# Changes to a nanobody designed against a phage tail protein

Target, a phage tail protein (possibly a single domain): MAQSTILAAGVTAATSTDIDINNSQTVNVGIFGADGARLPRNVSFLIVMDTPDAPIPIAQIGLMSPVINLSGPGTFRVIRPAYTGAAFGVFLDGHG

Starting nanobody (VHH): QVQLVEYGGGSVQAGGYLRLSCVASGSISIFNGAGWYRQAPGKERELVASILSRDFIYYADSVKGRFTISRDNAKNTVYLQMNSLKPEDTAVYYCAAVSNTPGYKFYWGQGTQVTVSS

Predicted complex (target, then binder):
Amino acid sequence: MAQSTILAAGVTAATSTDIDINNSQTVNVGIFGADGARLPRNVSFLIVMDTPDAPIPIAQIGLMSPVINLSGPGTFRVIRPAYTGAAFGVFLDGHG
Amino acid sequence: QVQLVEYGGGSVQAGGYLRLSCVASGSISIFNGAGWYRQAPGKERELVASILSRDFIYYADSVKGRFTISRDNAKNTVYLQMNSLKPEDTAVYYCAAVSNTPGYKFYWGQGTQVTVSS
Repeated sequence: MAQSTILAAGVTAATSTDIDINNSQTVNVGIFGADGARLPRNVSFLIVMDTPDAPIPIAQIGLMSPVINLSGPGTFRVIRPAYTGAAFGVFLDGHG
Repeated sequence: QVQLVEYGGGSVQAGGYLRLSCVASGSISIFNGAGWYRQAPGKERELVASILSRDFIYYADSVKGRFTISRDNAKNTVYLQMNSLKPEDTAVYYCAAVSNTPGYKFYWGQGTQVTVSS
């Protein structure tokens, strides 16, 4: 089980690398920033899941919910909006 | 039978407004998540706005400040108020819902046409 960065810290609009969860496995997805930094309250990163037609939002992470648990199966990714403030990235922490 | 049905599409002049609604029936619930998508001819279907549990709302940059998503959980209905409409908003608008059952399941409506003429 290893933690990895799937979106580098920043403030620009960006999309993470894919989170592929097979079977009933789970992973933790969360935001990270410099010590003491806080994401603005009005900023959230969106978690989407792929479908045959379009990605669909299923959750979001931000100041009030900085980490969530995702359960498979599915392909997911995190979308950061552009914003002003401290830079935040996204980490993935789960087991294979 | 489980369905999402969109209402409120139509033709309008640029600068005008429309209000879309999406009614979920059967066992579909909009509480865990619902959203509006659009697809213009020759383009990929794109997310316009979504509303998740605890009223977490997302808007595409192209519609921020002009469109407002809301819902009525008692009526199992999600809405999209579309103001200051532009010709580039012309598309088929789809409602979608996500259930939090074993695995995430998703449902799509059949779509409603929105046409904005200059």

The site centred on a largely hydrophobic target strand running from I56 to Q60, with neighbouring strands and loops. The binder met it with CDR2, CDR3 and several framework residues. Numbering is sequential along each chain and follows no antibody scheme. All structures and outcomes were computed predictions, not laboratory measurements. Each step altered the parent sequence, meaning the best design up to that point.

## Step 1

The first changes were S50->F/N100->Y/F106->V. Binder S50 had rested on target P57 and F106 on target T51, P52 and I56, while N100 had no consistent partner. The variant far outperformed the start in silico and became the parent sequence.

F50 covered target I56 as well as P57, Y100 hydrogen-bonded to the target's I58 backbone, and V106 kept target T51 and I56. Better burial of the hydrophobic strand plausibly helped, although no change was isolated.

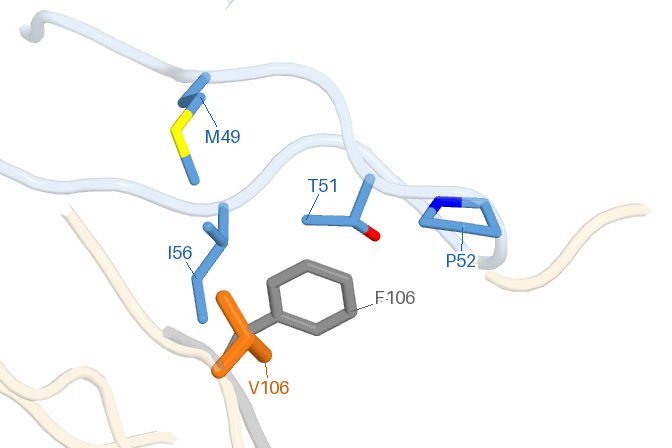
F106->V beside target T51, P52 and I56, with the old side chain gray, the new one orange and target residues blue. These views use one predicted model apiece and draw its polar contacts as dashes; the text follows the consensus of the predictions, so the two can differ.

## Step 2

L52->R/F56->S/Y58->W altered CDR2, where L52 had lain along target P57, I58 and A59, F56 against target S44, L46 and Q60, and Y58 against target L46. It ranked far worse than the parent sequence.

The binder shifted. R52 hydrogen-bonded to the target's I58 backbone and S56 to target Q60, while W58 retained target L46. These polar bonds apparently did not repay the lost nonpolar packing.

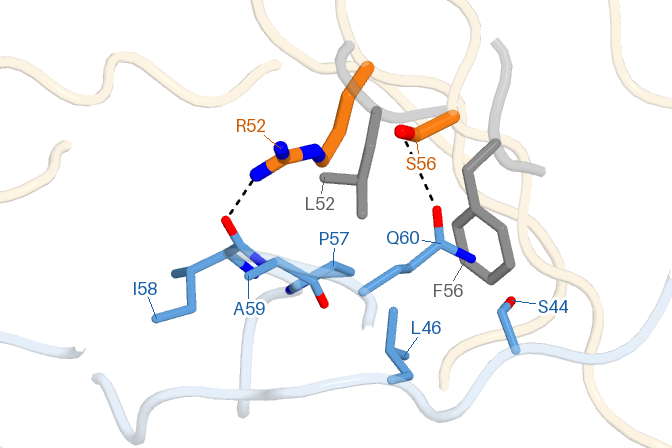
L52->R/F56->S with target S44, L46 and P57 through Q60.

## Step 3

F50->S/T101->S/K105->S removed the ring over target I56 and P57 and replaced two residues without lasting contacts. The variant scored below the parent sequence.

S50 reached only target P57, and the other serines stayed unengaged. Reduced cover of target I56 was the likeliest cause, even though binder W108 gained contact there.

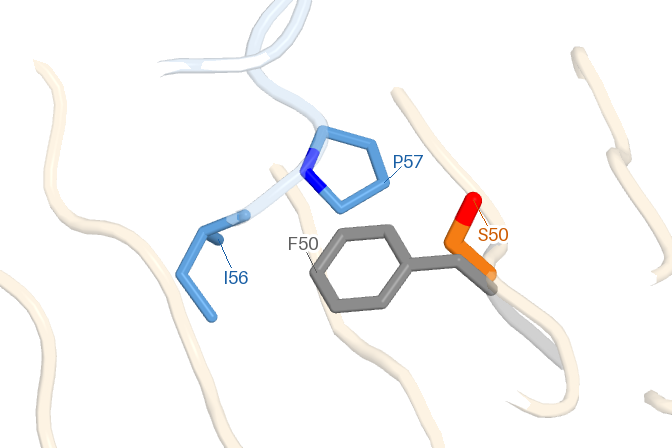
F50->S next to target I56 and P57.

## Step 4

In L52->Y/Y58->R/A97->P, the leucine had contacted target P57 through A59, the tyrosine had met target L46, and the alanine had grazed target I56. The set was predicted to destabilize the complex greatly.

No reliable binding arrangement emerged. Added bulk at 52, charge beside a leucine, or proline's restriction of the backbone could each have contributed.

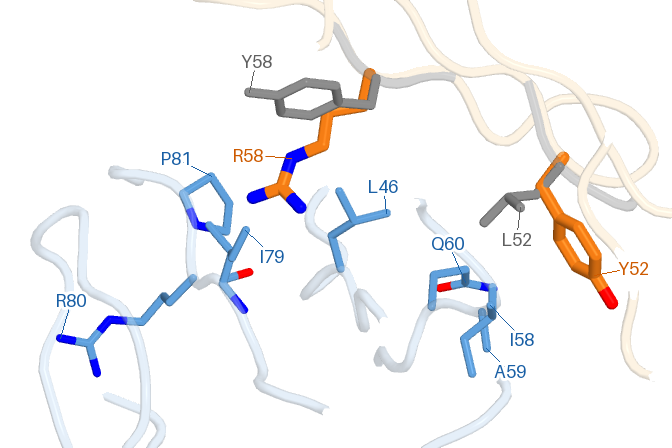
L52->Y/Y58->R laid onto the parent's pose, near target L46, I58, A59 and Q60.

## Step 5

F50->D/L52->H/A96->V replaced two binder residues that together spanned target I56 through A59, and an alanine that brushed target I56. It underperformed the parent sequence by a wide margin in silico.

The binder could not be placed with confidence. Burying an aspartate against nonpolar side chains is generally costly, which offers one explanation.

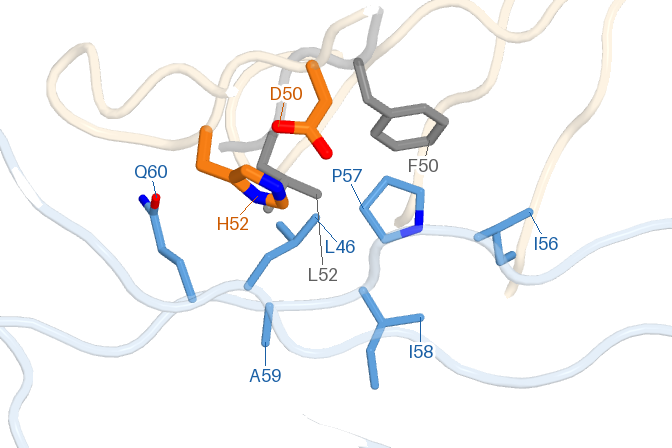
F50->D/L52->H with target L46 and I56 through Q60.

## Step 6

Next came L52->I/Y100->V. Binder L52 had packed against target P57 through A59, and Y100 had bonded to the target's I58 backbone. The pair ranked worse than the parent sequence.

I52 kept the same partners, whereas V100 made no lasting contact. This pointed to the missing tyrosine, though isoleucine's different branching may also have mattered.

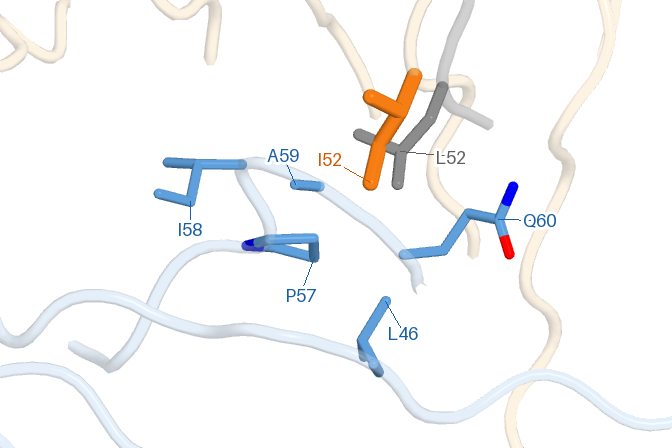
L52->I alongside target P57, I58 and A59.

## Step 7

R54->N/Y58->V changed an arginine that had skimmed target S65 and the tyrosine on target L46. The variant scored above the parent sequence and replaced it.

V58 still met target L46, and N54 lightly touched target Q60. Elsewhere, binder G103 formed a backbone hydrogen bond with target G72, and binder W108 reached target I56. Smaller CDR2 side chains may have let the binder settle more closely.

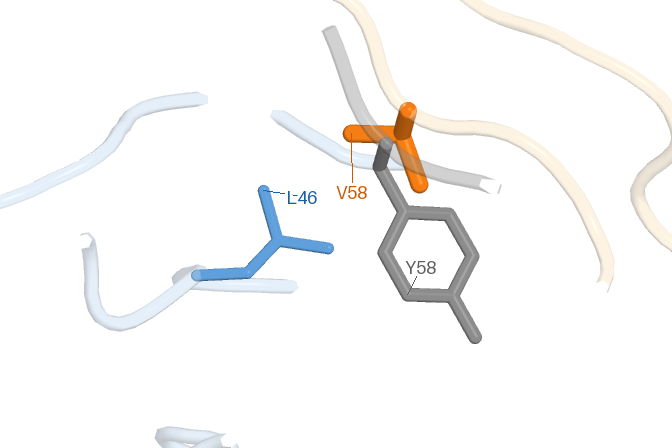
Y58->V beside target L46.

## Step 8

L52->I/F56->S acted on binder residues that now contacted target P57 through Q60 and target S44 and Q60, respectively. The combination was predicted to be deleterious.

I52 preserved its partners, but S56 scarcely reached target Q60, and binder Y100 lost its bond to target I58. Removing the ring at 56 probably cost packing, although an effect of isoleucine could not be excluded.

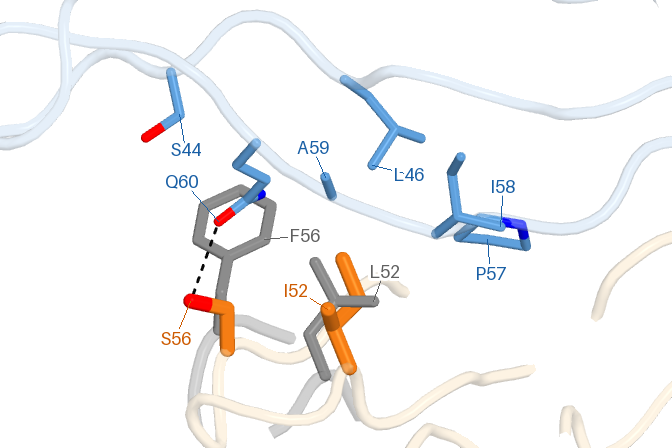
L52->I/F56->S near target S44 and P57 through Q60.

## Step 9

Before F50->T/G103->S/Y104->F, binder F50 had covered target I56 and P57, G103 had bonded to target G72, and Y104 had nestled against target M49, I58 and F76. The variant scored far below the parent sequence.

T50 kept only target P57, F104 kept only target M49, and S103 disengaged. Framework hydrogen bonds to target P55 and D53 also disappeared, suggesting a loosening across the interface.

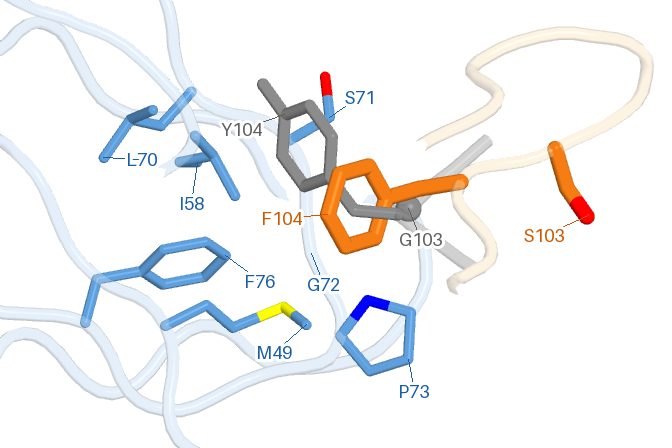
G103->S/Y104->F among target M49, I58, G72 and F76.

## Step 10

F50->L/N54->S/P102->K exchanged the ring on target I56 and P57, along with residues marginally touching target Q60 and G72. It ranked far worse than the parent sequence.

L50 retained its partners, but S54 and K102 found none. Binder L52 lost target P57 and Q60, and Y100 lost its bond to target I58. Leucine may have supported neighbouring contacts less well, or removing proline may have rearranged CDR3.

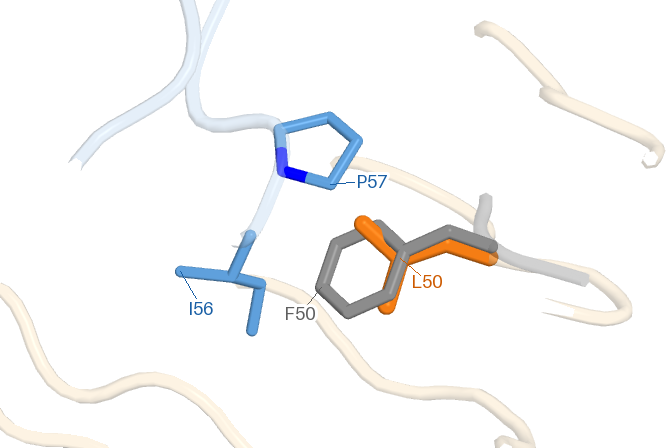
F50->L against target I56 and P57.

## Step 11

F50->R/V58->S placed polar side chains where the phenylalanine had met target I56 and P57 and the valine had met target L46. The pair was predicted to be strongly deleterious.

The prediction gave no dependable pose. As with aspartate earlier, a charge at binder position 50 probably suited the nonpolar surface poorly.

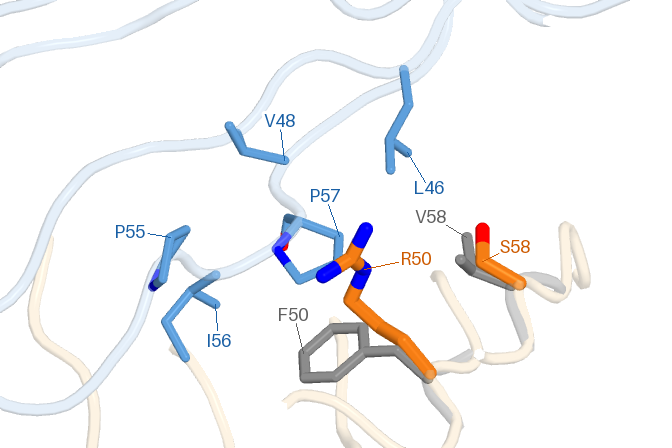
F50->R/V58->S laid onto the parent's pose, with target L46, I56 and P57.

## Step 12

L52->M/Y100->V/Y104->L involved the leucine along target P57 through Q60, the tyrosine bonded to target I58, and the tyrosine against target M49, I58 and F76. In silico, the variant greatly underperformed the parent sequence.

M52 lost target Q60, V100 disengaged, L104 lost target I58, and binder G103 no longer bonded to target G72. The shorter CDR3 side chains seemed unable to reach as far as the tyrosines.

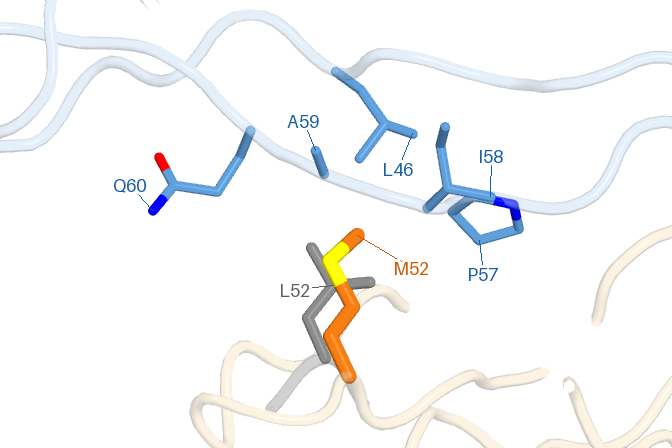
L52->M along target P57 through Q60.

## Step 13

For F56->N/Y104->A/V106->I, the earlier target partners were S44 and Q60 for the phenylalanine, M49, I58 and F76 for the tyrosine, and T51 and I56 for the valine. The changes were predicted to destabilize the complex severely.

The binder moved. N56 hydrogen-bonded to target Q60 and I106 kept its partners, but A104 held only target M49. Removing both rings likely left hydrophobic surface uncovered.

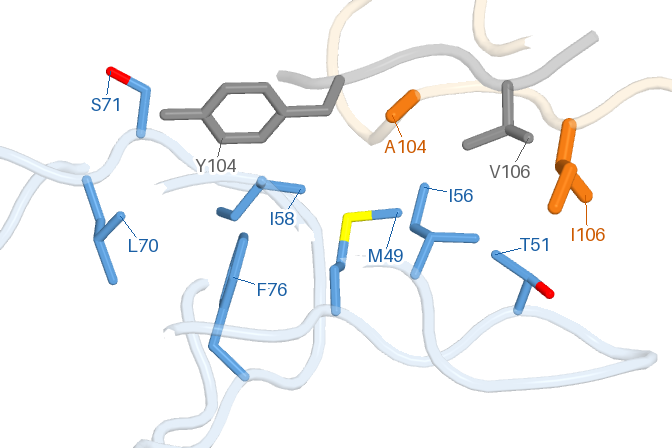
Y104->A/V106->I with target M49, T51, I56, I58 and F76.

## Step 14

D55->G/S99->R/P102->G changed two binder residues lacking persistent contacts and a proline that had grazed target G72. The set was predicted to be beneficial and was carried forward.

G55 and R99 remained unengaged, and G102 only brushed target G72 and P73. However, binder V98 gained target I56 and I58, and Y100 gained target S71. The hydrogen bonds from Y100 to target I58 and from G103 to target G72 were lost, as was binder Y37's contact with target I56. Glycine's flexibility may have let CDR3 repack, but the contacts did not identify the responsible change.

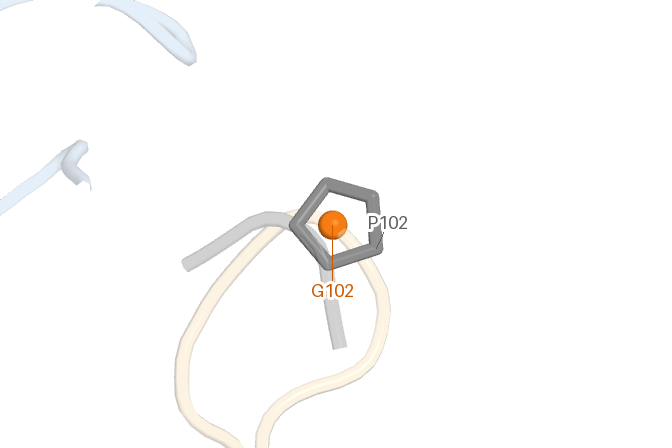
P102->G, with no target residue near enough to be drawn.

## Step 15

F50->L/Y100->E/G102->F followed. Binder F50 had covered target I56 and P57, Y100 had lain on target S71 and bonded to the G72 backbone, and G102 had skimmed target G72 and P73. The result scored far below the parent sequence.

L50 and F102 kept their predecessors' contacts, but E100 had no stable partner, and binder V98 lost target I58. Losing the tyrosine's hold on the target loop was a plausible contributor.

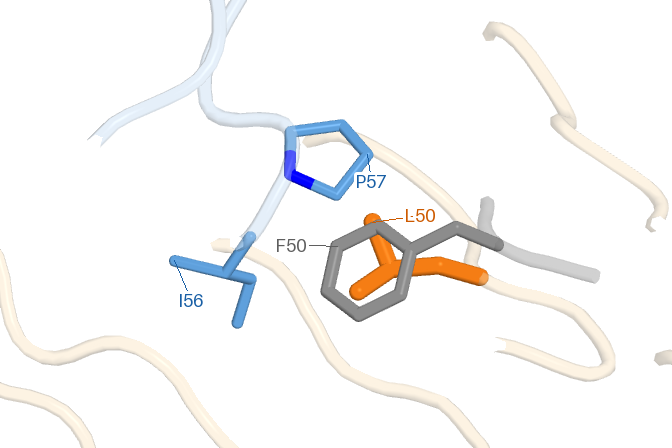
F50->L beside target I56 and P57.

## Step 16

F56->N/G102->S/Y104->F replaced the ring on target S44 and Q60, the glycine near target G72 and P73, and the tyrosine on target M49, I58 and F76. It ranked far worse than the parent sequence.

N56 hydrogen-bonded to target Q60, S102 made only glancing contacts, and F104 kept its partners. Binder V98 lost target I56 and I58, and Y100 lost target S71. The missing ring at 56 or disturbed CDR3 packing could explain this, leaving the role of Y104's hydroxyl unresolved.

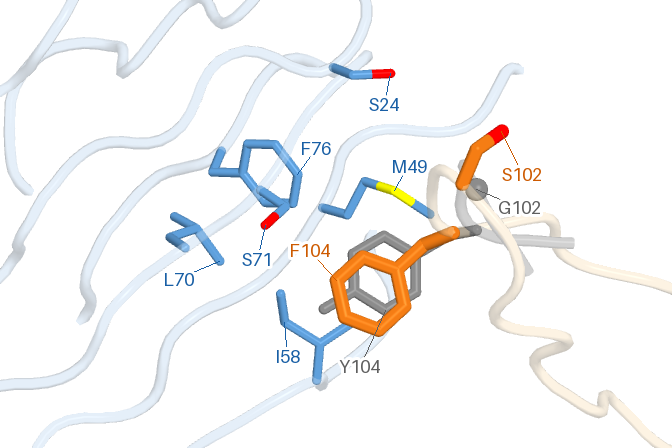
G102->S/Y104->F with target S24, M49, I58 and F76.

## Step 17

In F50->S/Y100->R/V106->F, the phenylalanine had contacted target I56 and P57, the tyrosine target S71 and G72, and the valine target I56. The variant underperformed the parent sequence in silico.

R100 hydrogen-bonded to target N69 and S71. S50 kept only target P57, and F106 met target T51 and P52, so both positions left target I56. The new bonds, and binder W108's return to that isoleucine, apparently did not compensate.

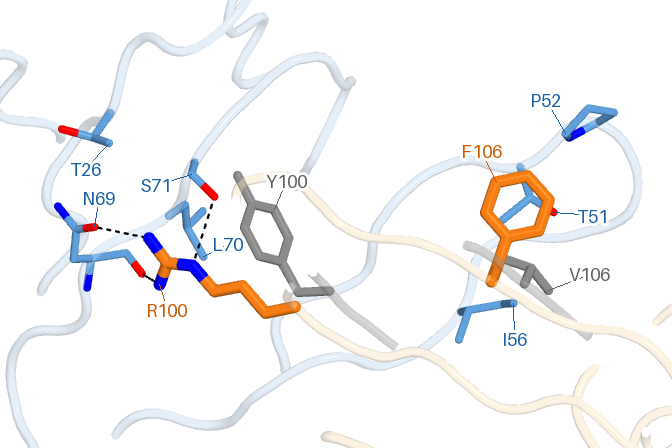
Y100->R/V106->F with target T51, P52, I56, N69 and S71.

## Step 18

V58->D/G102->R/Y104->S altered the valine on target L46, the glycine bordering target G72 and P73, and the tyrosine against target M49, I58 and F76. It was predicted to be highly deleterious.

No trustworthy pose was obtained. Polar replacements facing two hydrophobic patches were a likely cause, though the arginine may have contributed.

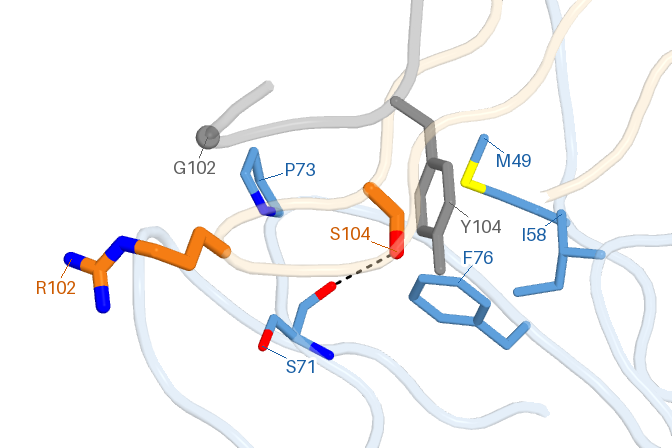
G102->R/Y104->S near target M49, I58, P73 and F76.

## The final design and what the target favored

The best design came from step 14. It ranked far better than the start, had a confidently predicted interface, and carried S50->F/R54->N/D55->G/Y58->V/S99->R/N100->Y/P102->G/F106->V.

Final sequence: QVQLVEYGGGSVQAGGYLRLSCVASGSISIFNGAGWYRQAPGKERELVAFILSNGFIVYADSVKGRFTISRDNAKNTVYLQMNSLKPEDTAVYYCAAVRYTGGYKVYWGQGTQVTVSS

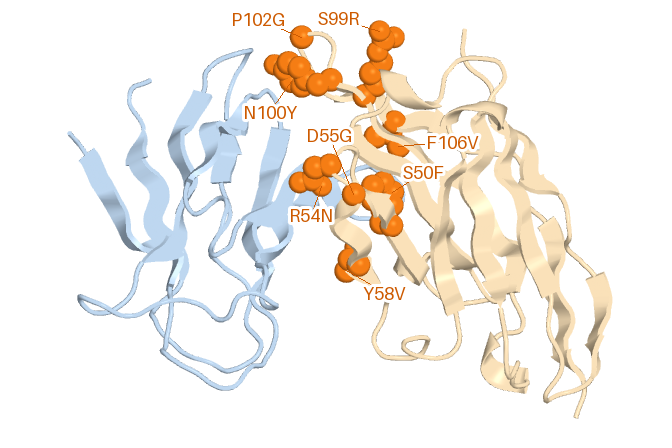
The whole final complex, with the target pale blue, the binder pale orange and side chains that differ from the start as orange spheres.

The predictions favored hydrophobic cover of the target strand from I56 to Q60, supplied by binder F50, L52, F56 and V98. They also favored tyrosine at binder position 104, against target M49, I58 and F76, and at 100, against target S71 and G72. Valine sufficed at binder positions 58 and 106, facing target L46 and I56, and glycine was accommodated at 102. Framework Y37, L47 and W108, which were never varied, completed the interface around target D53 through P57.

Because changes always came in groups, these preferences remained inferences. The predictions argued against charged or smaller residues at binder position 50, against replacing L52 or either interface tyrosine in CDR3, and against trading the ring at 56 for a small polar side chain. Variants that gained hydrogen bonds by giving up these hydrophobic side chains consistently ranked worse.